Researcher: The target is a DUF1491 family protein from Hirschia, possibly just one domain of it. Its sequence is MSFAVETKLWVDALVRRASIGGAYSLVERVGDEKRGDVVIKTRRPNGDVSLIGRAFSPNEEIVFQFIRPENPIMTEAEADAYLTKRISYDADIWIVEIADKEGRHFLEERILPIIENDPFR

The starting design is an 89-residue minibinder: QPLEQIKKLEEALKSSKKINELFEALIKIVAKENPEKAKEIKEKAVKPESPEQVAGFFQQLQSGKPGEILSKETKKAMAEAFLAVQANQ

Folding the sequences together gives this model.
């Protein structure tokens, strides 16, 4: 299922949930209010960030994944480069930042697991 | 006990000072780029009693219009200020 409400309302709910949980959240970029896609940027006190975006789901379930799931901790420069490129392909995306001392993302939807390498292949 | 009440009041005053310091820091950061919006937020704000309330005063800046009210650099500075206050726990 796409978001149960318009994207703006979904983002507003995320921002409120993060604030209640003690994080600081701010919409870095406003996208299309009705059907825009979303990317969540988490920020840690040391300046490290992670990016989380929508993932493909065969059942139309809303699921997320870390961008670069093998090494999801990014520098600001790495995240900026990815986001700049992503915006060039889709100007309608939202970017929501959540700054939290524990690096939490406050998403309620499922996040796909990281694919592990088998050390004995 | 009167001593216990005094300690609770002192802790509340320290927390209130930190919250107000955060609010003023964020106002100064916004004002460097958009002084009109900073003034609007400051005039509309009720004295914040939690970091949650502080963040709420600035979320109105997310109007959804082209030509965003604040640059990405300013928004980053705000997030860093928030984290710096929290890290002092």
């Amino acid at each position: 299922m796409s978001f149960a409400v318009e994207t703006k309302l979904w983002v507003d709910a995320l921002v409120r949930r993060a604030s209640i949980g003690g994080a600081y959240s701010l919409v870095e970029r406003v996208g299309d209010e009705k059907r825009g896609d979303v990317v969540i940027k988490t920020r840690r006190p040391n300046g490290d960030v992670s990016l989380i975006g929508r993932a493909f789901s065969p059942n139309e379930e809303i699921v997320f994944q870390f961008i670069r799931p093998e090494n999801p901790i990014m520098t600001e420069a790495e995240a900026d480069a990815y986001l700049t490129k992503r915006i060039s392909y889709d100007a309608d995306i939202w970017i929501v930042e959540i700054a939290d001392k524990e690096g939490r993302h406050f998403l309620e939807e499922r996040i796909l697991p990281i694919i592990e390498n088998d050390p004995f292949r | 006990q009167p001593l216990e009440q005094i300690k609770k009041l002192e802790e509340a005053l320290k927390s209130s000072k930190k919250i107000n310091e955060l609010f003023e820091a964020l106002i100064k950061i916004v004002a460097k780029e958009n002084p009109e919006k900073a003034k609007e937020i400051k005039e509309k704000a009720v004295k914040p009693e939690s970091p949650e309330q502080v963040a709420g005063f600035f979320q109105q800046l997310q109007s959804g219009k082209p030509g965003e009210i604040l640059s990405k650099e300013t928004k980053k500075a705000m997030a860093e200020a928030f984290l710096a206050v929290q890290a002092n726990q």

Where does it sit?

Modeller: Its third and fourth helices lie across the target's strand around Y24 and L26, reaching helical residues S19, E76 and D80 and a patch formed by R43, P45, A99 and D100. All the structures and binding effects here come from computation rather than measurement. Each variant is compared with the parent, the best design so far.

Researcher: Binder S63 is in a loop and has no stable contact with the target. What does S63A do?

Modeller: Predicted binding is essentially unchanged. The alanine grazes target V30, and binder Q59 settles against target L26, while binder K76 leaves target E76. The shifts may offset each other. The parent stays.

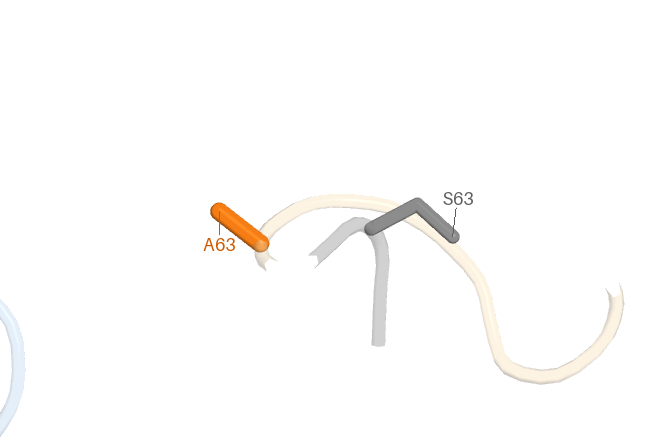
Binder mutation S63A, with no target residue near enough to draw; close-ups show old side chains gray, new ones orange and target residues blue. Throughout, dashed lines are the polar contacts of just the one model drawn; a bond that most other predictions lack is treated as absent in the text.

Researcher: And E68D? That loop glutamate brushes target E28 and R29.

Modeller: It ranks about the same and is not kept. The shorter aspartate makes no lasting contact, so the original touch probably contributes little.

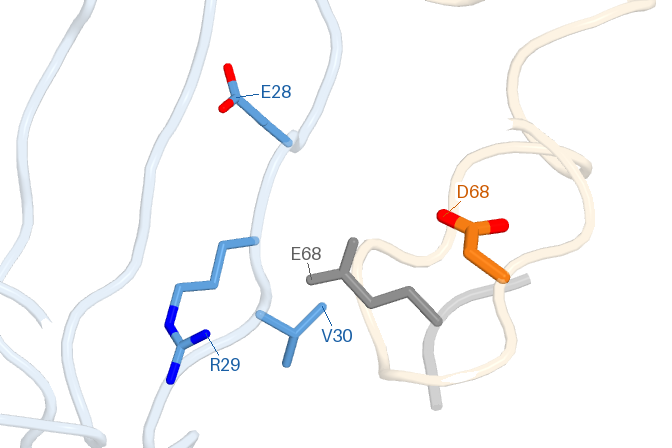
E68D beside target E28, R29 and V30.

Researcher: Take E52F/Q59E/L83A. In helix 3, E52 rests on target S19, and Q59 grazes V15 and S25. In helix 4, L83 fills the target's R43/P45/A99/D100 patch.

Modeller: This variant ranks worse, with no reliable binding pose. Alanine would leave much of the leucine's space empty, a plausible cause, though the three mutations cannot be separated.

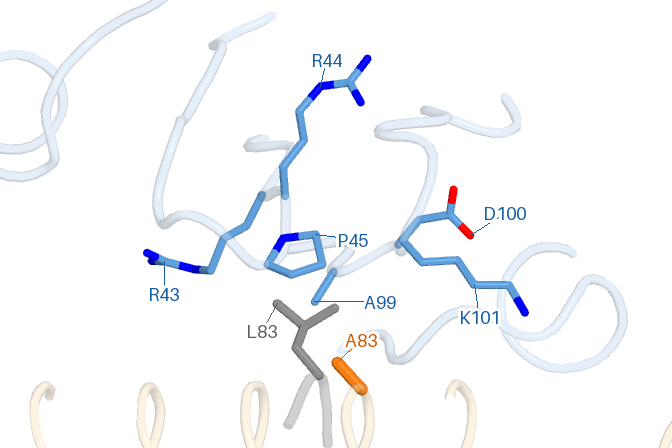
L83A near target R43, P45, A99 and D100.

Researcher: What about E52V/E68W, replacing the glutamates by target S19 and by E28 and R29?

Modeller: There is no real change in predicted binding, and the parent stands. Valine still lies against S19, while tryptophan finds no steady partner. Neither acidic group appears essential.

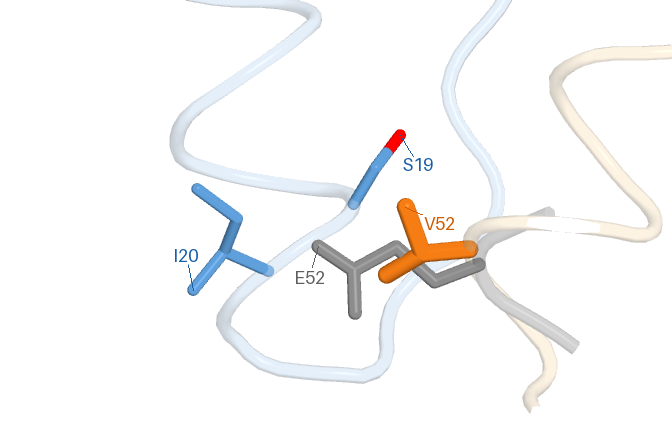
E52V beside target S19 and I20.

Researcher: F58, in helix 3, has no persistent target contact. How does F58W fare?

Modeller: It is predicted to bind more weakly, and its placement becomes uncertain. The larger ring may crowd nearby target Y24 or disturb the binder's own packing.

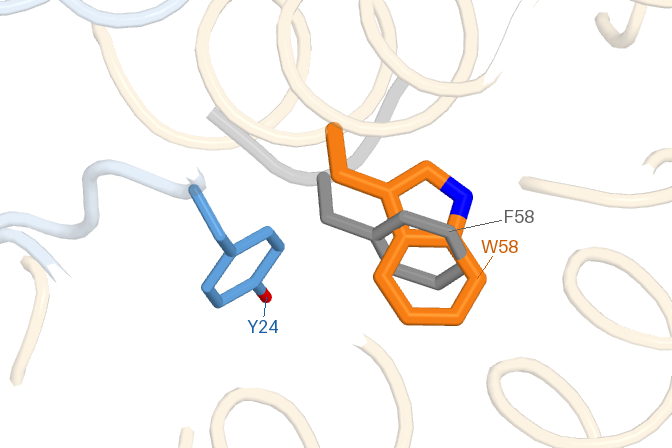
F58W with target Y24.

Researcher: Consider K75E/M78L/L83R in helix 4. K75 leans on target L26 and hydrogen-bonds to the backbone of E28, M78 skims Y24, and L83 occupies its patch.

Modeller: Predicted binding is reduced, and no convincing complex emerges. Glutamate cannot donate the lysine's hydrogen bond, and arginine brings positive charge toward target R43. Either could contribute, as could M78L.

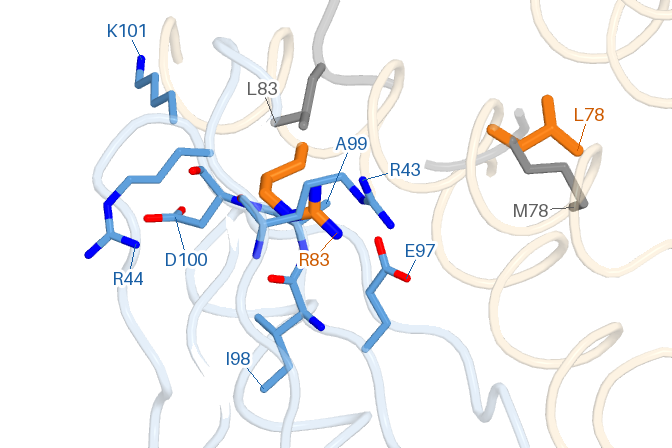
L83R and M78L overlaid on the parent's pose, with target R43, E97, A99 and D100.

Researcher: S63K/A79I changes the free loop serine and a helix 4 alanine lying against target Y24. What happens?

Modeller: The variant ranks worse and has no dependable pose. A branched isoleucine may not fit where alanine meets the ring, although the lysine could also be responsible.

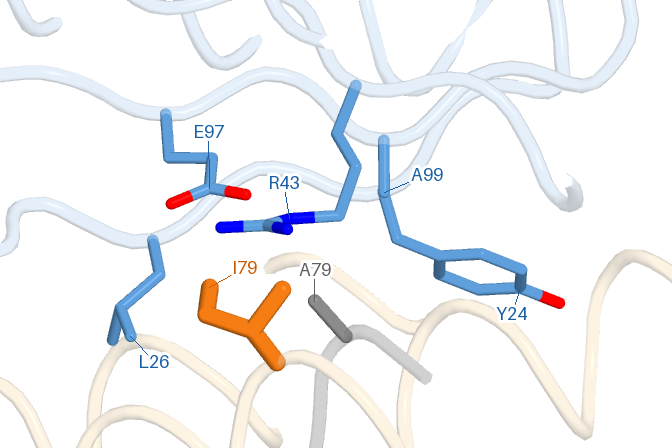
A79I among target Y24, L26, R43 and E97.

Researcher: And K72R/K76E/L83R? Binder K72 forms a salt bridge with target D80, binder K76 contacts target E76, and L83 sits by target R43.

Modeller: Weaker binding is predicted, with the docking unresolved. The new glutamate would face the target's own E76, suggesting repulsion, but the two arginines are suspects too.

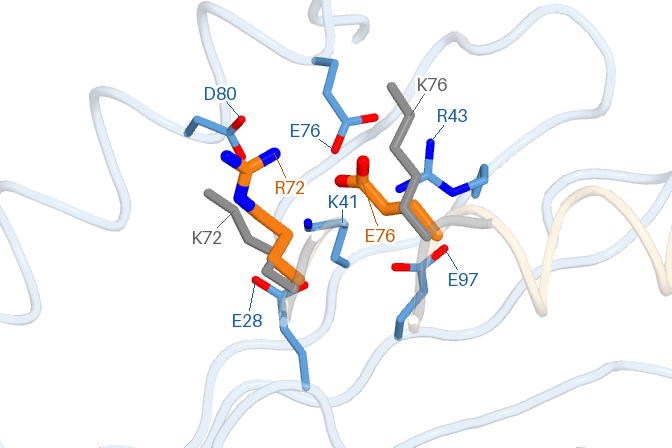
K72R and K76E overlaid on the parent's pose, with target E28, K41, R43, E76 and D80.

Researcher: What about K72R/L83K, altering just the bridge to target D80 and that same leucine?

Modeller: It also ranks worse, without a trustworthy pose. Lysine may be a poor substitute beside target R43 and the nonpolar P45 and A99, but its effect is entangled with K72R.

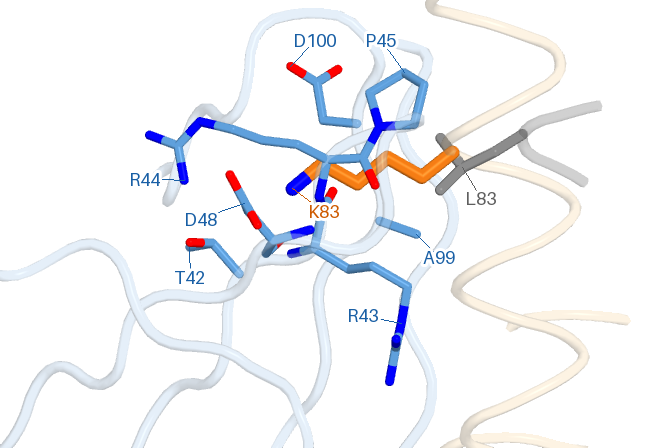
L83K overlaid on the parent's pose, near target R43, P45, A99 and D100.

Researcher: Does E52H alter anything, given the glutamate's contact with target S19?

Modeller: Predicted binding holds level, so it is not adopted. Histidine hydrogen-bonds to the S19 backbone and touches both S19 and I20. Extra contacts here evidently need not bring a gain.

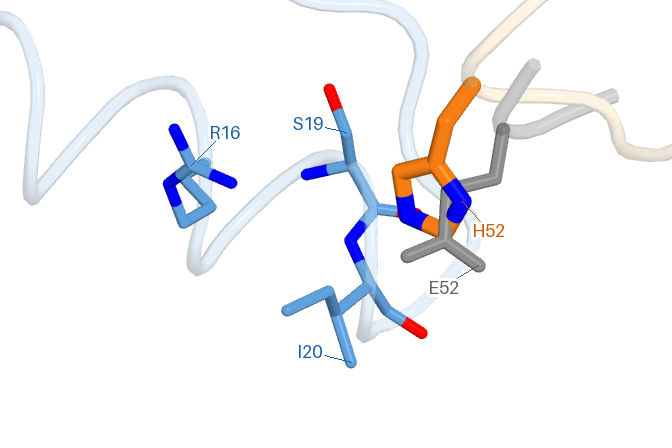
E52H with target R16, S19 and I20.

Researcher: In Q59M/Q62D/L83Y, the old Q59 grazes target V15 and S25, Q62 in helix 3 lies on L26, and L83 fills its patch. What is the result?

Modeller: It ranks worse, and the binder cannot be placed with confidence. Aspartate is a poor partner for leucine, and tyrosine may be too bulky. Every L83 replacement so far accompanies a loss, though always alongside other mutations.

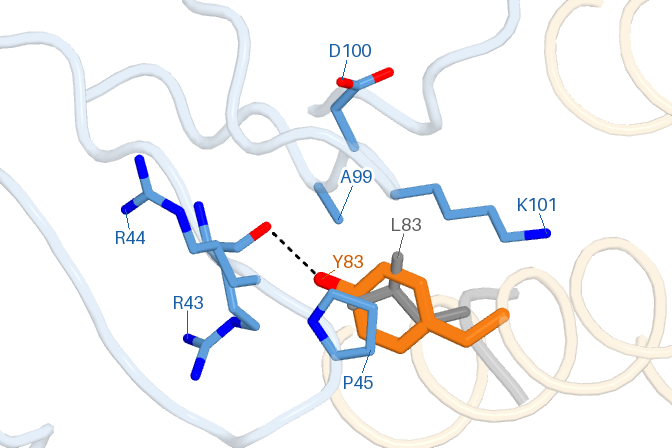
L83Y near target R43, P45, A99 and D100.

Researcher: What does Q62F do to the glutamine's position over target L26?

Modeller: It is predicted to bind more tightly and becomes the parent. The ring itself only brushes L26. However, binder Q59 now nestles against target Y24 and S25, and binder S63 hydrogen-bonds to the V27 backbone, while binder E52 and Q86 lose their contacts with target S19 and G22. Phenylalanine may act indirectly, reseating the helix along the strand.

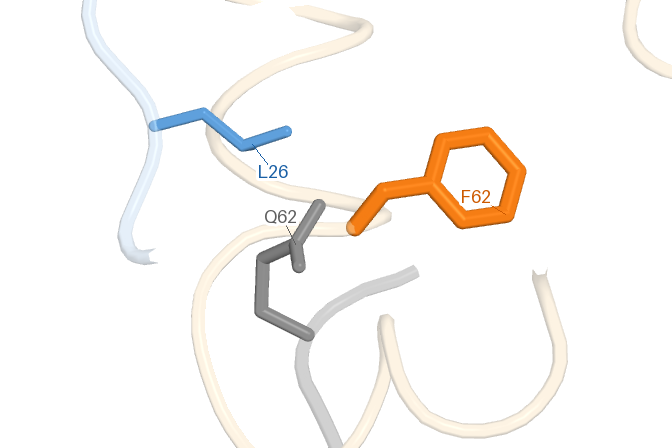
Q62F beside target L26, with the old binder overlaid on the new pose.

Researcher: Take E21D/G56L/Q59G. E21 in helix 1 and G56 in helix 3 have no steady contacts. Q59 touches target Y24 and S25 and hydrogen-bonds to the S25 backbone.

Modeller: Predicted binding is improved, and all three carry forward. L56 lies against target R16 and S19, G59 skims Y24 through L26, and D21 stays off the interface. Binder K72 adds a salt bridge to target E28 and S63 rests on V27, though binder G64 loses a backbone hydrogen bond to V27. Leucine plausibly covers new surface while glycine makes room at the strand, but neither is tested alone.

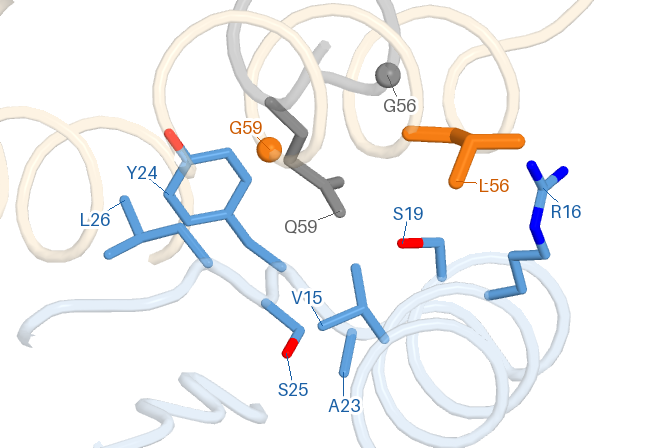
Q59G and G56L with target R16, S19, Y24, S25 and L26.

Researcher: A55, in helix 3, sits against target Y24. What about A55S?

Modeller: It ranks worse. Serine keeps the Y24 contact and hydrogen-bonds to target S19 and the A23 backbone, and binder F58 reaches Y24, but binder K72 ends up near the like-charged target K41. The new bonds may not repay the cost of stripping water from a hydroxyl.

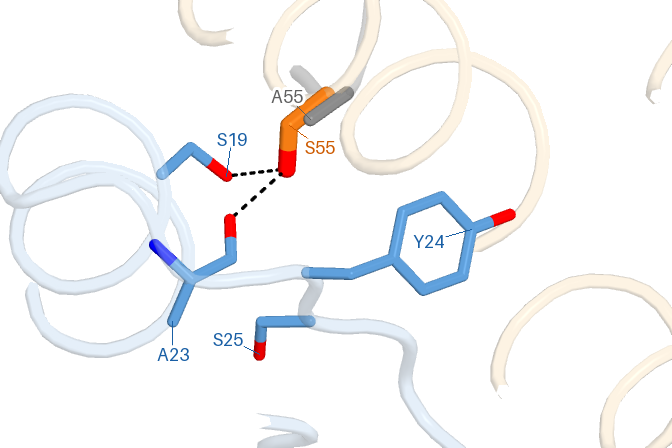
A55S with target S19, A23, Y24 and S25.

Researcher: And A55T/K75F/K76D? Besides that alanine on Y24, K75 contacts target L26 and the V27 backbone, and binder K76 now forms a salt bridge with target E76.

Modeller: Predicted binding is greatly reduced, leaving no credible pose. Phenylalanine cannot make the lysine's hydrogen bond, aspartate would turn attraction into repulsion, and threonine adds a hydroxyl and bulk at 55. Their individual shares are unknown.

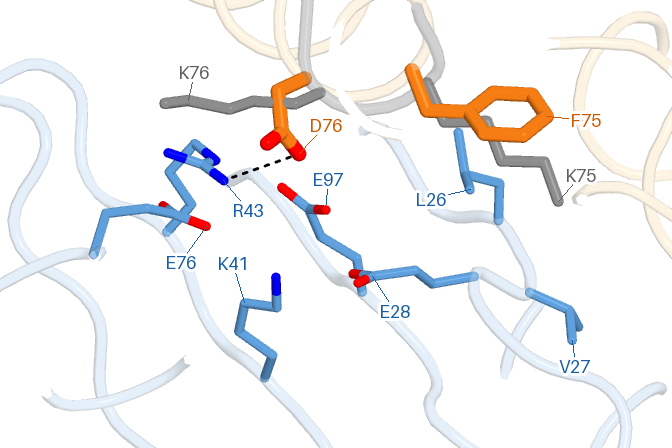
K76D and K75F with target L26, V27, E28, R43 and E76.

Researcher: How does A79R fare, replacing the helix 4 alanine against target Y24?

Modeller: It ranks far worse, and no clear binding mode remains. This single mutation, together with the earlier isoleucine variant, suggests there is room only for a small side chain.

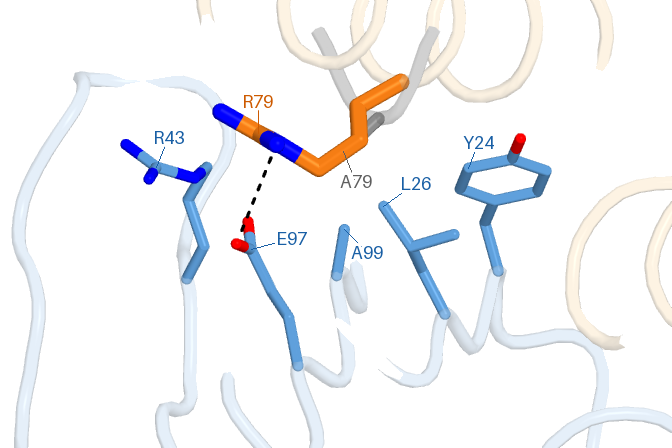
A79R among target Y24, L26, R43 and E97.

Researcher: F62 only just reaches target V27 in this parent. What does the reversion F62Q do?

Modeller: It is predicted to bind much more weakly. Glutamine grazes target Y24, L26 and V27, but binder S63 loses its hold on V27 and binder P66 leaves V30. Binder K72 also nears target K41. Again, the ring seems to matter by positioning its neighbours.

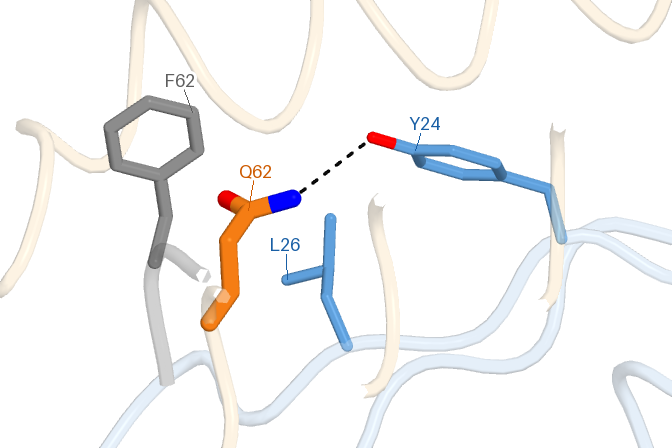
F62Q with target Y24 and L26.

Researcher: What about K72R alone? The lysine makes salt bridges with both target E28 and D80.

Modeller: Far worse is how it ranks. Arginine keeps the D80 bridge and still touches E28, but no longer pairs with its charge. Binder K75 gains a hydrogen bond to the E28 backbone, while binder S63 loses its bond to V27. Lysine's compact tip may fit better between the two acids. This also cautions against blaming position 83 for the earlier variants containing K72R.

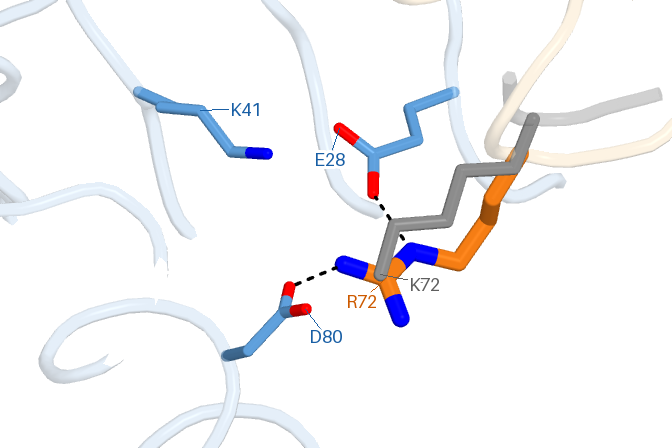
K72R with target E28, K41 and D80.

Researcher: Q5R/P51L changes residues in helices 1 and 3, neither in steady contact with the target. What follows?

Modeller: The variant ranks better and becomes the parent. Neither new side chain engages the target. Binder A55 gains contact and a backbone hydrogen bond with target S19, and F58 meets Y24, while S63 lets go of V27. Removing proline might adjust the start of helix 3, but the contacts do not establish a cause or which mutation matters.

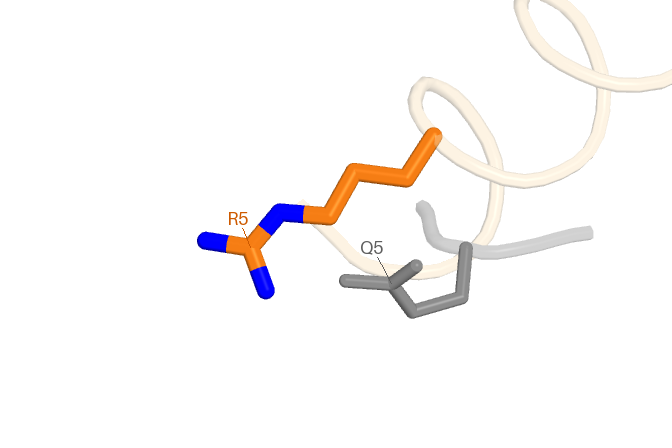
Q5R with the old binder overlaid on the new pose, and no target residue near enough to draw.

Researcher: Which design is best overall?

Modeller: The one carrying Q5R/E21D/P51L/G56L/Q59G/Q62F. It ranks far better than the start, with a confidently predicted interface. Its sequence is QPLERIKKLEEALKSSKKINDLFEALIKIVAKENPEKAKEIKEKAVKPESLEQVALFFGQLFSGKPGEILSKETKKAMAEAFLAVQANQ

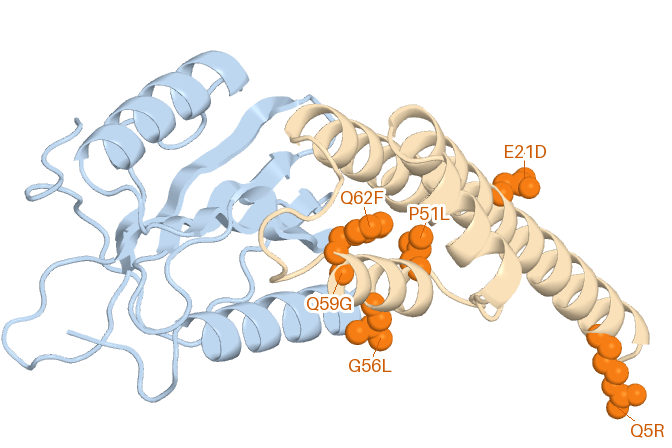
The final complex, with the target pale blue, the binder pale orange and side chains differing from the start as orange spheres.

Researcher: So what does this target want from a binder?

Modeller: The predictions favor a nonpolar cradle for target Y24, built from binder A55, F58, M78, A79 and F82, with small side chains at 55 and 79. They favor phenylalanine at 62 despite its slight direct contact and, as part of a joint change, leucine at 56 against the target's R16 to I20 stretch with glycine at 59.

Along helix 4, they favor lysine at 72 between target E28 and D80. With less isolated evidence, they support K75 on target L26 and the V27 backbone, K76 opposite target E76, and L83 in the R43/P45/A99/D100 patch. Binder Q86 adds hydrogen bonds to target G22, D100 and K101. Positions 52 and 68 appear tolerant.

They argue against tryptophan at 58, bulk at 79, arginine at 72 and probably acidic residues at 75 or 76. They also disfavor a hydroxyl at 55, even one that makes new hydrogen bonds.